Interviewer: The target is a DUF3806 domain-containing protein from Sporichthya.

Target sequence: MRAFTRGLFRQAPSEADTADAMRALAEVFMRGAEGFAWDGADVARLDEVCDQYLIPGQRTMSTRQALSARMGAYVGELLVRNAGGRWVYDEACRSAAVELPSGHRVFPAERVAQRIAVGHHYSVAEFYRATLAGDLLSYPHRQAG

Starting minibinder: MFSKKERTKAFFYYGPLAIHIYFQRKAQGEELSDDELVEALKEALDPEELEEFEKFLEAIDEE

Backbone model:
């Protein structure tokens, strides 16, 4: 069994390791996309970044997933810092999630992937603002055990 | 050389694409083996990302 696939399907990273990795990915996003800080003041620009990746010829599976991973980590880290969330590894979804103080889990990377794949109805900025305000009933979300 | 921290970051960087490929192929009636999934991921990566991914694979597979 390949070590890489063992990590995906059989061995979950610890919560501490997940949080460290997601912060590092968020920093990669901020290094590659100028003008983003940790206060969340620029989240409206996230949808504009997604629009740039909708340009034909730039839409490889790799680039979509890379943006989803990096921007999702940035949005999730904003929720950790500004909404009292914490990073967890969700074993049912096999992905990093942010668990909010309410106990609900959100999946910022999946929201970014939906924004890229579907469009304006899956605004990343709206997701962040509504989650920060505690209005989760107006958003699709995953309940994971 | 990849630290534990760097390996975990790489899993969260490459992992979602790998999971997407696995379940997309499963929906088409294919259940990829571990080796087939890694090769499919390599085919999906852009050249610069592929070079880094192969270094990562070699480092963790030697453990």

Designer: All structures, and all judgments of whether an edit helps, harms or preserves binding, are computed rather than measured.

Interviewer: What do His20Phe and Ala27Arg do in the binder's first helix?

Designer: The starting design has no reliable placement, so its contacts are unknown. Predicted affinity increases, making this the best design so far. Phe20 lies against target Gln65, Ser68, Ala69 and Ala109, while Arg27 forms a salt bridge with target Glu110 and a hydrogen bond to the backbone of target Cys93. Either edit could be anchoring the helix.

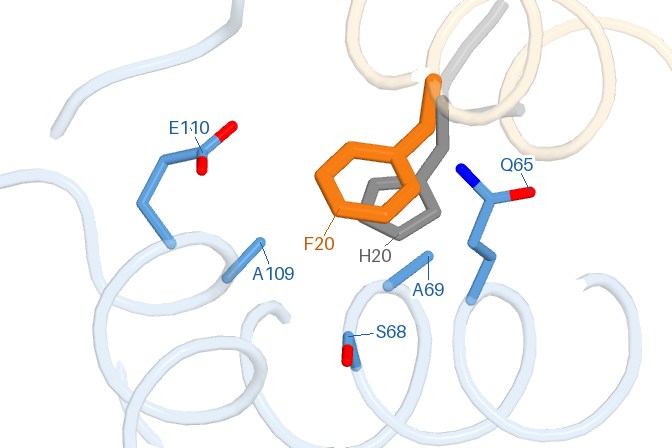
His20Phe, with the old binder overlaid on the new pose: old side chain gray, new one orange, and target Gln65, Ser68, Ala69 and Ala109 blue. Each close-up shows one of several predicted models, with close polar atoms joined by dashes; the discussion ignores those that don't recur across predictions.

Interviewer: What about Glu6Asp, Leu17Phe and Phe23Tyr in that helix?

Designer: Glu6 has no lasting contact, Leu17 touches target Ala66, and Phe23 meets target Phe9 and Arg94. The modelled interaction gets much weaker, and the binder can no longer be placed reliably. A ring may be too bulky at position 17, though that edit isn't isolated.

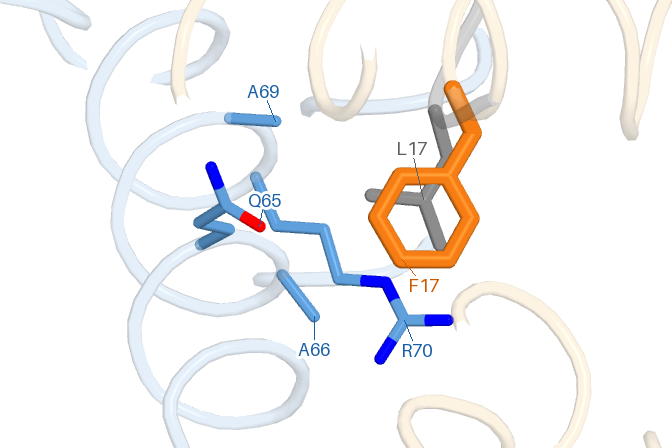
Leu17Phe overlaid on the earlier pose, near target Gln65, Ala66, Ala69 and Arg70.

Interviewer: And Gln28Asn alone?

Designer: Gln28, late in the first helix, grazes target Met61. The edit is expected to enhance affinity and is kept. The shorter Asn28 makes no persistent contact, but binder Ala18 now reaches target Leu8, so the benefit may be indirect.

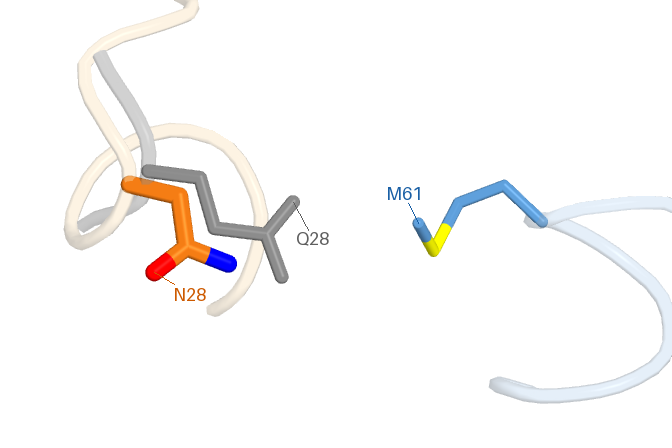
Gln28Asn beside target Met61.

Interviewer: How do Phe12Ile, Phe20Leu and Asp34Ser fare?

Designer: Phe12 rests on target Asp20, Ala21 and Ala24, and Phe20 on its patch around target Ala69. Asp34, in the second helix, touches target Met1 and hydrogen-bonds to target Thr5 and the Arg2 backbone. Predicted affinity decreases, so the edits are dropped. Ile12 keeps only target Ala21, Leu20 loses target Ala109, and Ser34 preserves the hydrogen bonds. The smaller replacements for the rings probably cover less surface.

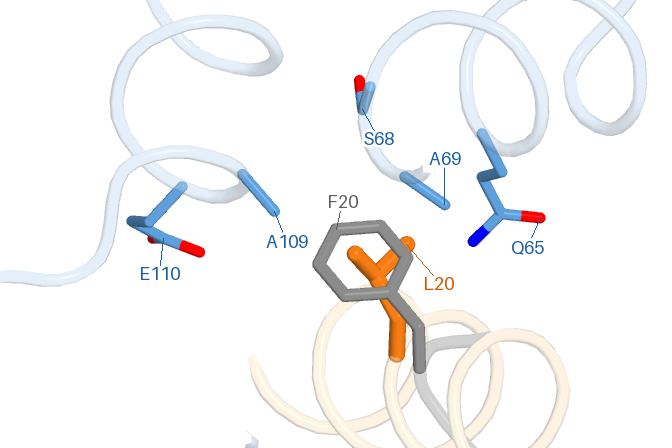
Phe20Leu among target Gln65, Ser68, Ala69 and Ala109.

Interviewer: What happens with Pro16Met?

Designer: Pro16 sits midway along the first helix, against target Ala21 and Leu25. The modelled interaction gets much stronger, giving a new best design so far. Met16 reaches target Pro13, Thr18, Met22 and Tyr89, while binder Phe11, Phe12 and Tyr13 gain contacts with target Leu8, Pro13 and Ala24, respectively. The flexible, nonpolar chain likely fills space that proline cannot, and restoring a backbone amide hydrogen may steady the helix.

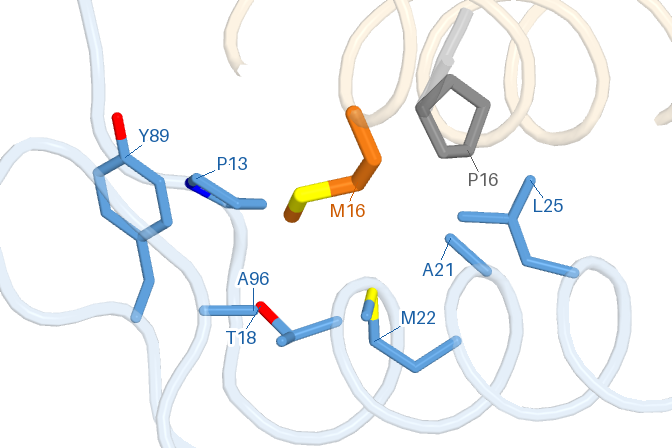
Pro16Met among target Pro13, Thr18, Met22 and Tyr89.

Interviewer: What does Leu37Ile do in the second helix?

Designer: Leu37 only brushes target Leu8 and Phe9. The edit is predicted to be tolerated, without a clear gain, and isn't kept. Ile37 settles against target Phe9, while binder Asp34 loses its hydrogen bond to target Thr5, perhaps an even trade.

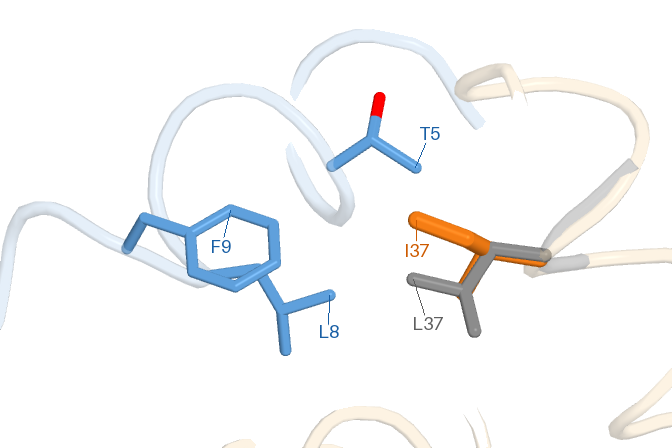
Leu37Ile near target Thr5, Leu8 and Phe9.

Interviewer: And Leu17Gly with Glu39Asp?

Designer: Leu17 leans on target Ala66, and Glu39, in the second helix, has no regular partner. The pair is predicted to destabilize the complex severely and is discarded. No dependable pose emerges. Glycine removes the nonpolar side chain and tends to loosen helices, making it the likelier cause.

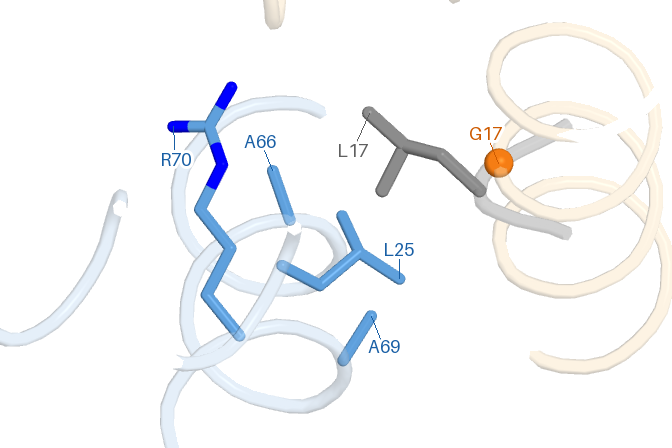
Leu17Gly overlaid on the earlier pose, near target Leu25, Ala66, Ala69 and Arg70.

Interviewer: What comes of Ala10Leu, Phe23Tyr and Leu37Val?

Designer: Ala10, in the first helix, makes no lasting contact. Phe23 touches target Phe9 and Arg94, and Leu37 skims target Leu8 and Phe9. The combination is predicted to be advantageous and becomes the best design so far. Tyr23 lies against target Arg94 and hydrogen-bonds to it, while Leu10 and Val37 have no steady partners. The new hydroxyl is a plausible contributor, though not isolated. This also suggests that Tyr23 alone doesn't explain the earlier loss alongside Leu17Phe.

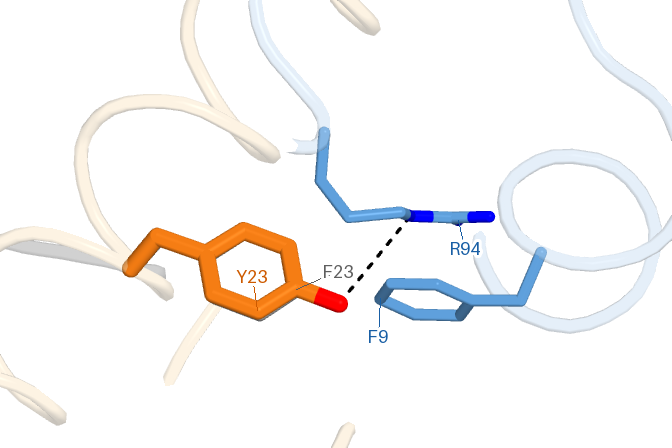
Phe23Tyr beside target Phe9 and Arg94.

Interviewer: How about Glu43Gln?

Designer: Glu43, in the second helix, touches target Thr60 and hydrogen-bonds to target Ser62. Predicted affinity is essentially unchanged, so glutamate stays. Gln43 retains the hydrogen bond, suggesting that the negative charge is dispensable.

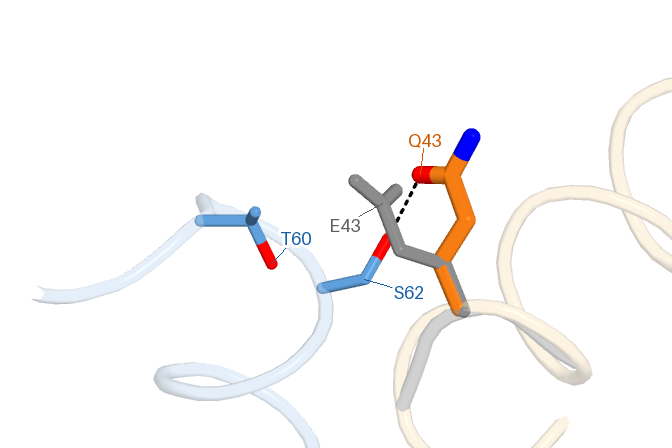
Glu43Gln beside target Thr60 and Ser62.

Interviewer: What follows from Tyr14Lys, Tyr23Leu and Gln24Glu in the first helix?

Designer: Tyr14 contacts target Phe4, and Tyr23 holds target Arg94. Gln24 touches target Gln65 and hydrogen-bonds to target Glu110. These edits are expected to reduce affinity sharply, and none is kept. The binder adopts another pose, with Lys14 disengaged, Leu23 on target Gln65 and Ala109, and Glu24 scarcely reaching target Gln65. Lost aromatic packing and repulsion between Glu24 and target Glu110 could both disfavor the previous arrangement.

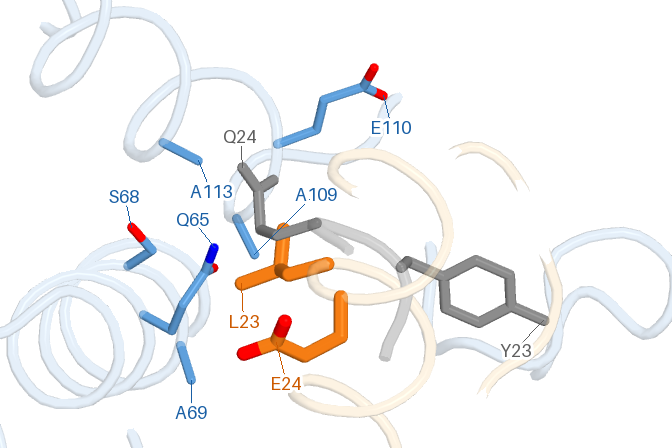
Tyr23Leu and Gln24Glu near target Gln65, Ala109 and Glu110, with the old binder overlaid on the new pose.

Interviewer: And Arg27Val, Val38Glu and Phe53Glu, one in each helix?

Designer: Arg27 pairs with target Glu110 and lies against the like-charged target Arg142. Val38 grazes target Phe4 and Thr5, and Phe53 rests on that same Phe4. Predicted affinity decreases steeply, so the design is set aside. In a different pose, Val27 meets target Ala117 and Val118, Glu38 hydrogen-bonds to target Thr5, and Glu53 pairs with target Arg70. Introducing charges probably disrupts the nonpolar surroundings of target Phe4.

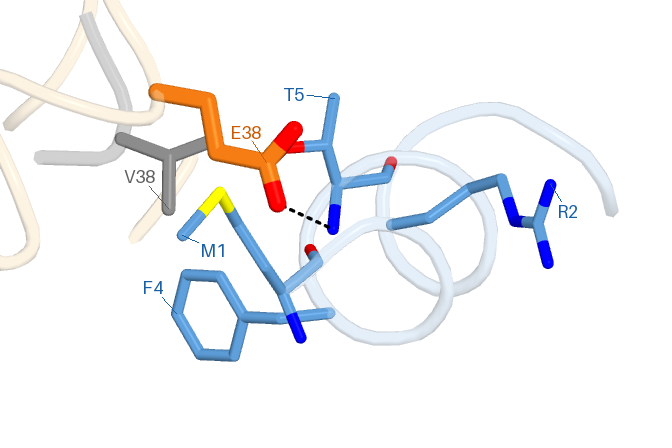
Val38Glu near target Met1, Arg2, Phe4 and Thr5, with the old binder overlaid on the new pose.

Interviewer: What about Tyr13Leu, Ile19Val and Phe20Met, all in the first helix?

Designer: Tyr13 covers target Ala24, Leu25 and Val28, Ile19 touches target Leu8, and Phe20 spans target Gln65, Ser68, Ala69 and Ala109. The set is predicted to be highly damaging and is dropped. Leu13 loses target Val28, Val19 keeps target Leu8, and Met20 touches only target Met22 and Ala69. Being nonpolar seems insufficient here, and the breadth of the rings may matter.

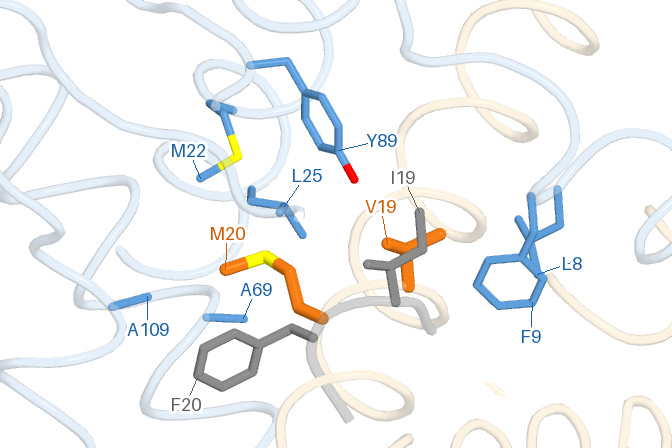
Phe20Met and Ile19Val among target Leu8, Met22, Ala69 and Ala109.

Interviewer: How does the design with Phe11Arg, Tyr23Pro and Glu43Asp do?

Designer: Phe11 nestles against target Phe4, Gly7 and Leu8, while Tyr23 and Glu43 hydrogen-bond to target Arg94 and Ser62, respectively. The modelled interaction gets far weaker, and nothing carries forward. The pose shifts: Arg11 merely brushes target Ala3 and Phe4, Pro23 loses contact, and Asp43 touches target Ser62 without the hydrogen bond. A charge facing a nonpolar patch and a proline within a helix are both plausible causes.

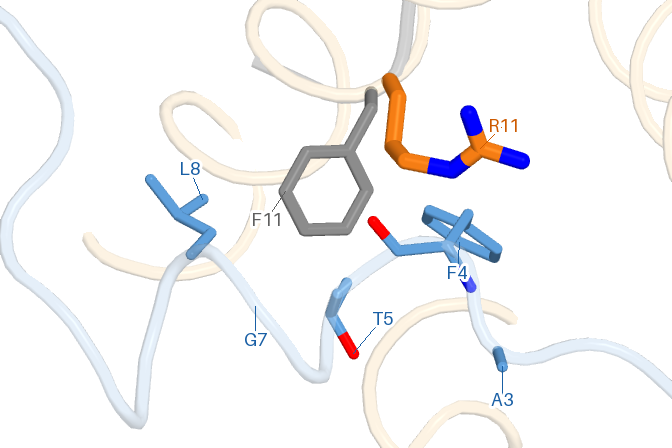
Phe11Arg near target Ala3, Phe4, Gly7 and Leu8.

Interviewer: And Leu45Tyr with Glu49Pro?

Designer: Leu45, in the loop before the third helix, lightly touches target Arg70, and Glu49, in that helix, forms a salt bridge with it. This pair is expected to reduce affinity greatly and isn't kept. The binder's placement becomes uncertain. Proline cannot make the salt bridge and may distort the backbone, though the bulkier tyrosine could contribute.

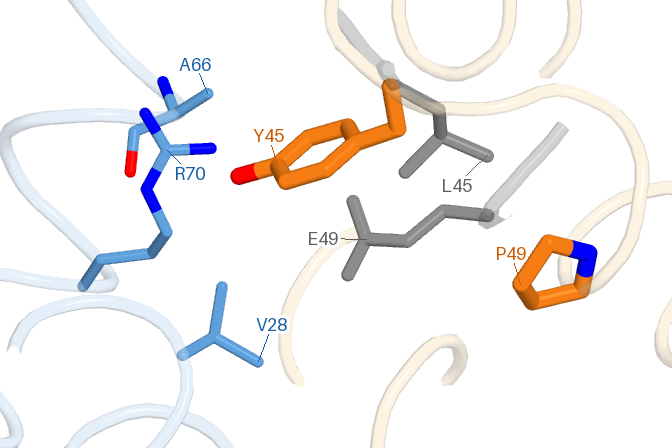
Leu45Tyr and Glu49Pro near target Val28, Ala66 and Arg70.

Interviewer: What do Phe20Val, Asp34His and Leu41Glu do?

Designer: Phe20 occupies its patch around target Ala69. In the second helix, Asp34 hydrogen-bonds to target Thr5 and Leu41 contacts target Phe4. The edits are predicted to destabilize the complex strongly and are discarded. Without a trustworthy pose, contacts can't explain why, but valine may be too short for the patch, and glutamate is a poor partner for a nonpolar ring.

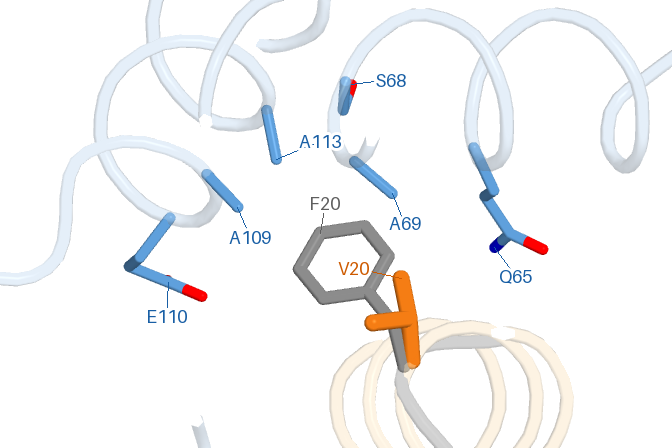
Phe20Val overlaid on the earlier pose, near target Gln65, Ser68, Ala69 and Ala109.

Interviewer: How about Tyr23Trp, Arg27Trp and Asp61Ile?

Designer: Tyr23 bonds to target Arg94, Arg27 pairs with target Glu110, and Asp61, in the third helix, skims target Arg2 and Ala3. Predicted affinity decreases, so the best design so far stands. Trp23 lies on target Arg94 and Ala144, Trp27 lies on target His141, Arg142 and Gln143, and Ile61 has no lasting contact. The added packing may not repay the lost polar bonds, and binder Ile60 also leaves target Ala3.

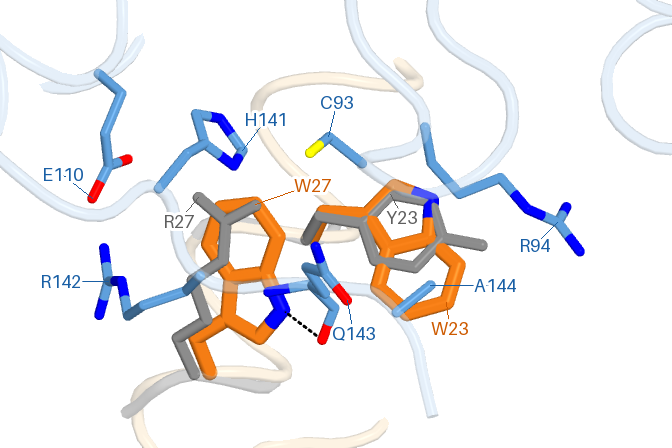
Arg27Trp and Tyr23Trp near target Arg94, Glu110, His141, Arg142, Gln143 and Ala144.

Interviewer: What happens with Tyr22Phe, Lys26Ala and Arg27Ala?

Designer: Of these first-helix residues, only Arg27 steadily engages the target, at its Glu110 and Arg142. The modelled interaction stays about as strong, and the edits aren't adopted. Phe22 gains target Phe9, while neither alanine makes steady contact. Repulsion from target Arg142 may limit the salt bridge's value, or the new packing may compensate for its loss.

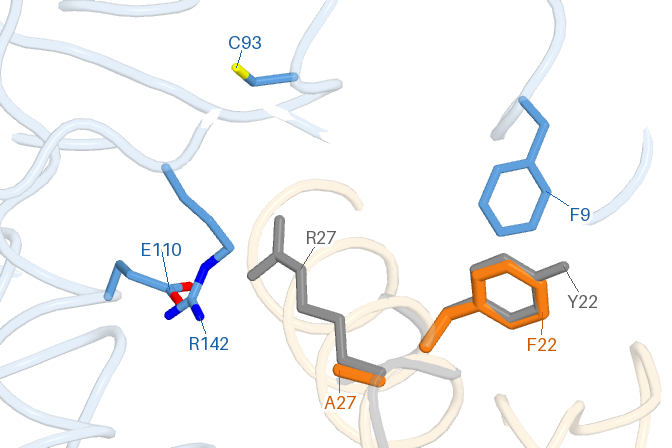
Arg27Ala and Tyr22Phe near target Phe9, Cys93, Glu110 and Arg142.

Interviewer: And Phe12Tyr?

Designer: Phe12, in the first helix, now rests on target Pro13 and Asp17. The edit is predicted to be tolerated without clear benefit, so phenylalanine stays. Tyr12 keeps the same partners, suggesting that the shared ring does the work.

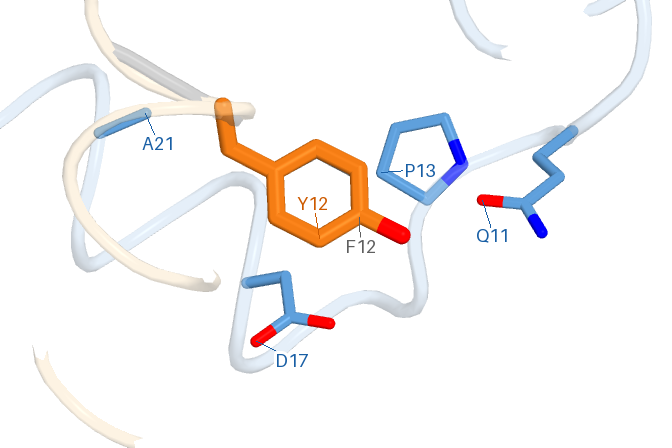
Phe12Tyr near target Gln11, Pro13, Asp17 and Ala21.

Interviewer: Which design is best overall?

Designer: The one carrying Ala10Leu, Pro16Met, His20Phe, Phe23Tyr, Ala27Arg, Gln28Asn and Leu37Val. Its predicted affinity is far above the starting design's, and its interface is modelled with confidence.

Final sequence: MFSKKERTKLFFYYGMLAIFIYYQRKRNGEELSDDEVVEALKEALDPEELEEFEKFLEAIDEE

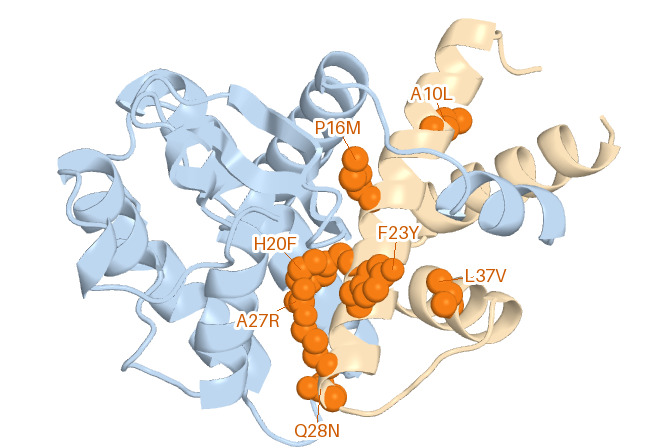
The final complex, with the target pale blue, the binder pale orange, and side chains that differ from the start as orange spheres.

Interviewer: What does this target want from a binder?

Designer: The predictions favor a first helix with broad nonpolar contacts. That means methionine at 16 reaching target Met22, leucine at 17 against target Leu25 and Ala66, and phenylalanine at 20 spanning target Gln65, Ser68, Ala69 and Ala109. They also favor aromatic rings at 11, 12 and 13, and tyrosine at 23 bonding to target Arg94. Target Phe4 is best surrounded by hydrophobic side chains, including binder Phe11, Tyr14, Leu41 and Phe53.

Around that core, the favored design pairs binder Gln24 with target Glu110, binder Arg25 with target Ser62 and Gln65, and binder Glu49 with target Arg70. Binder positions 27, 37 and 43 appear more forgiving.

The predictions disfavor charges near target Phe4, smaller side chains at 20, glycine or phenylalanine at 17, and proline within the contacting helices. Most of these preferences are inferred from combined edits, and the predicted advantage of methionine over proline at 16 has the most direct support.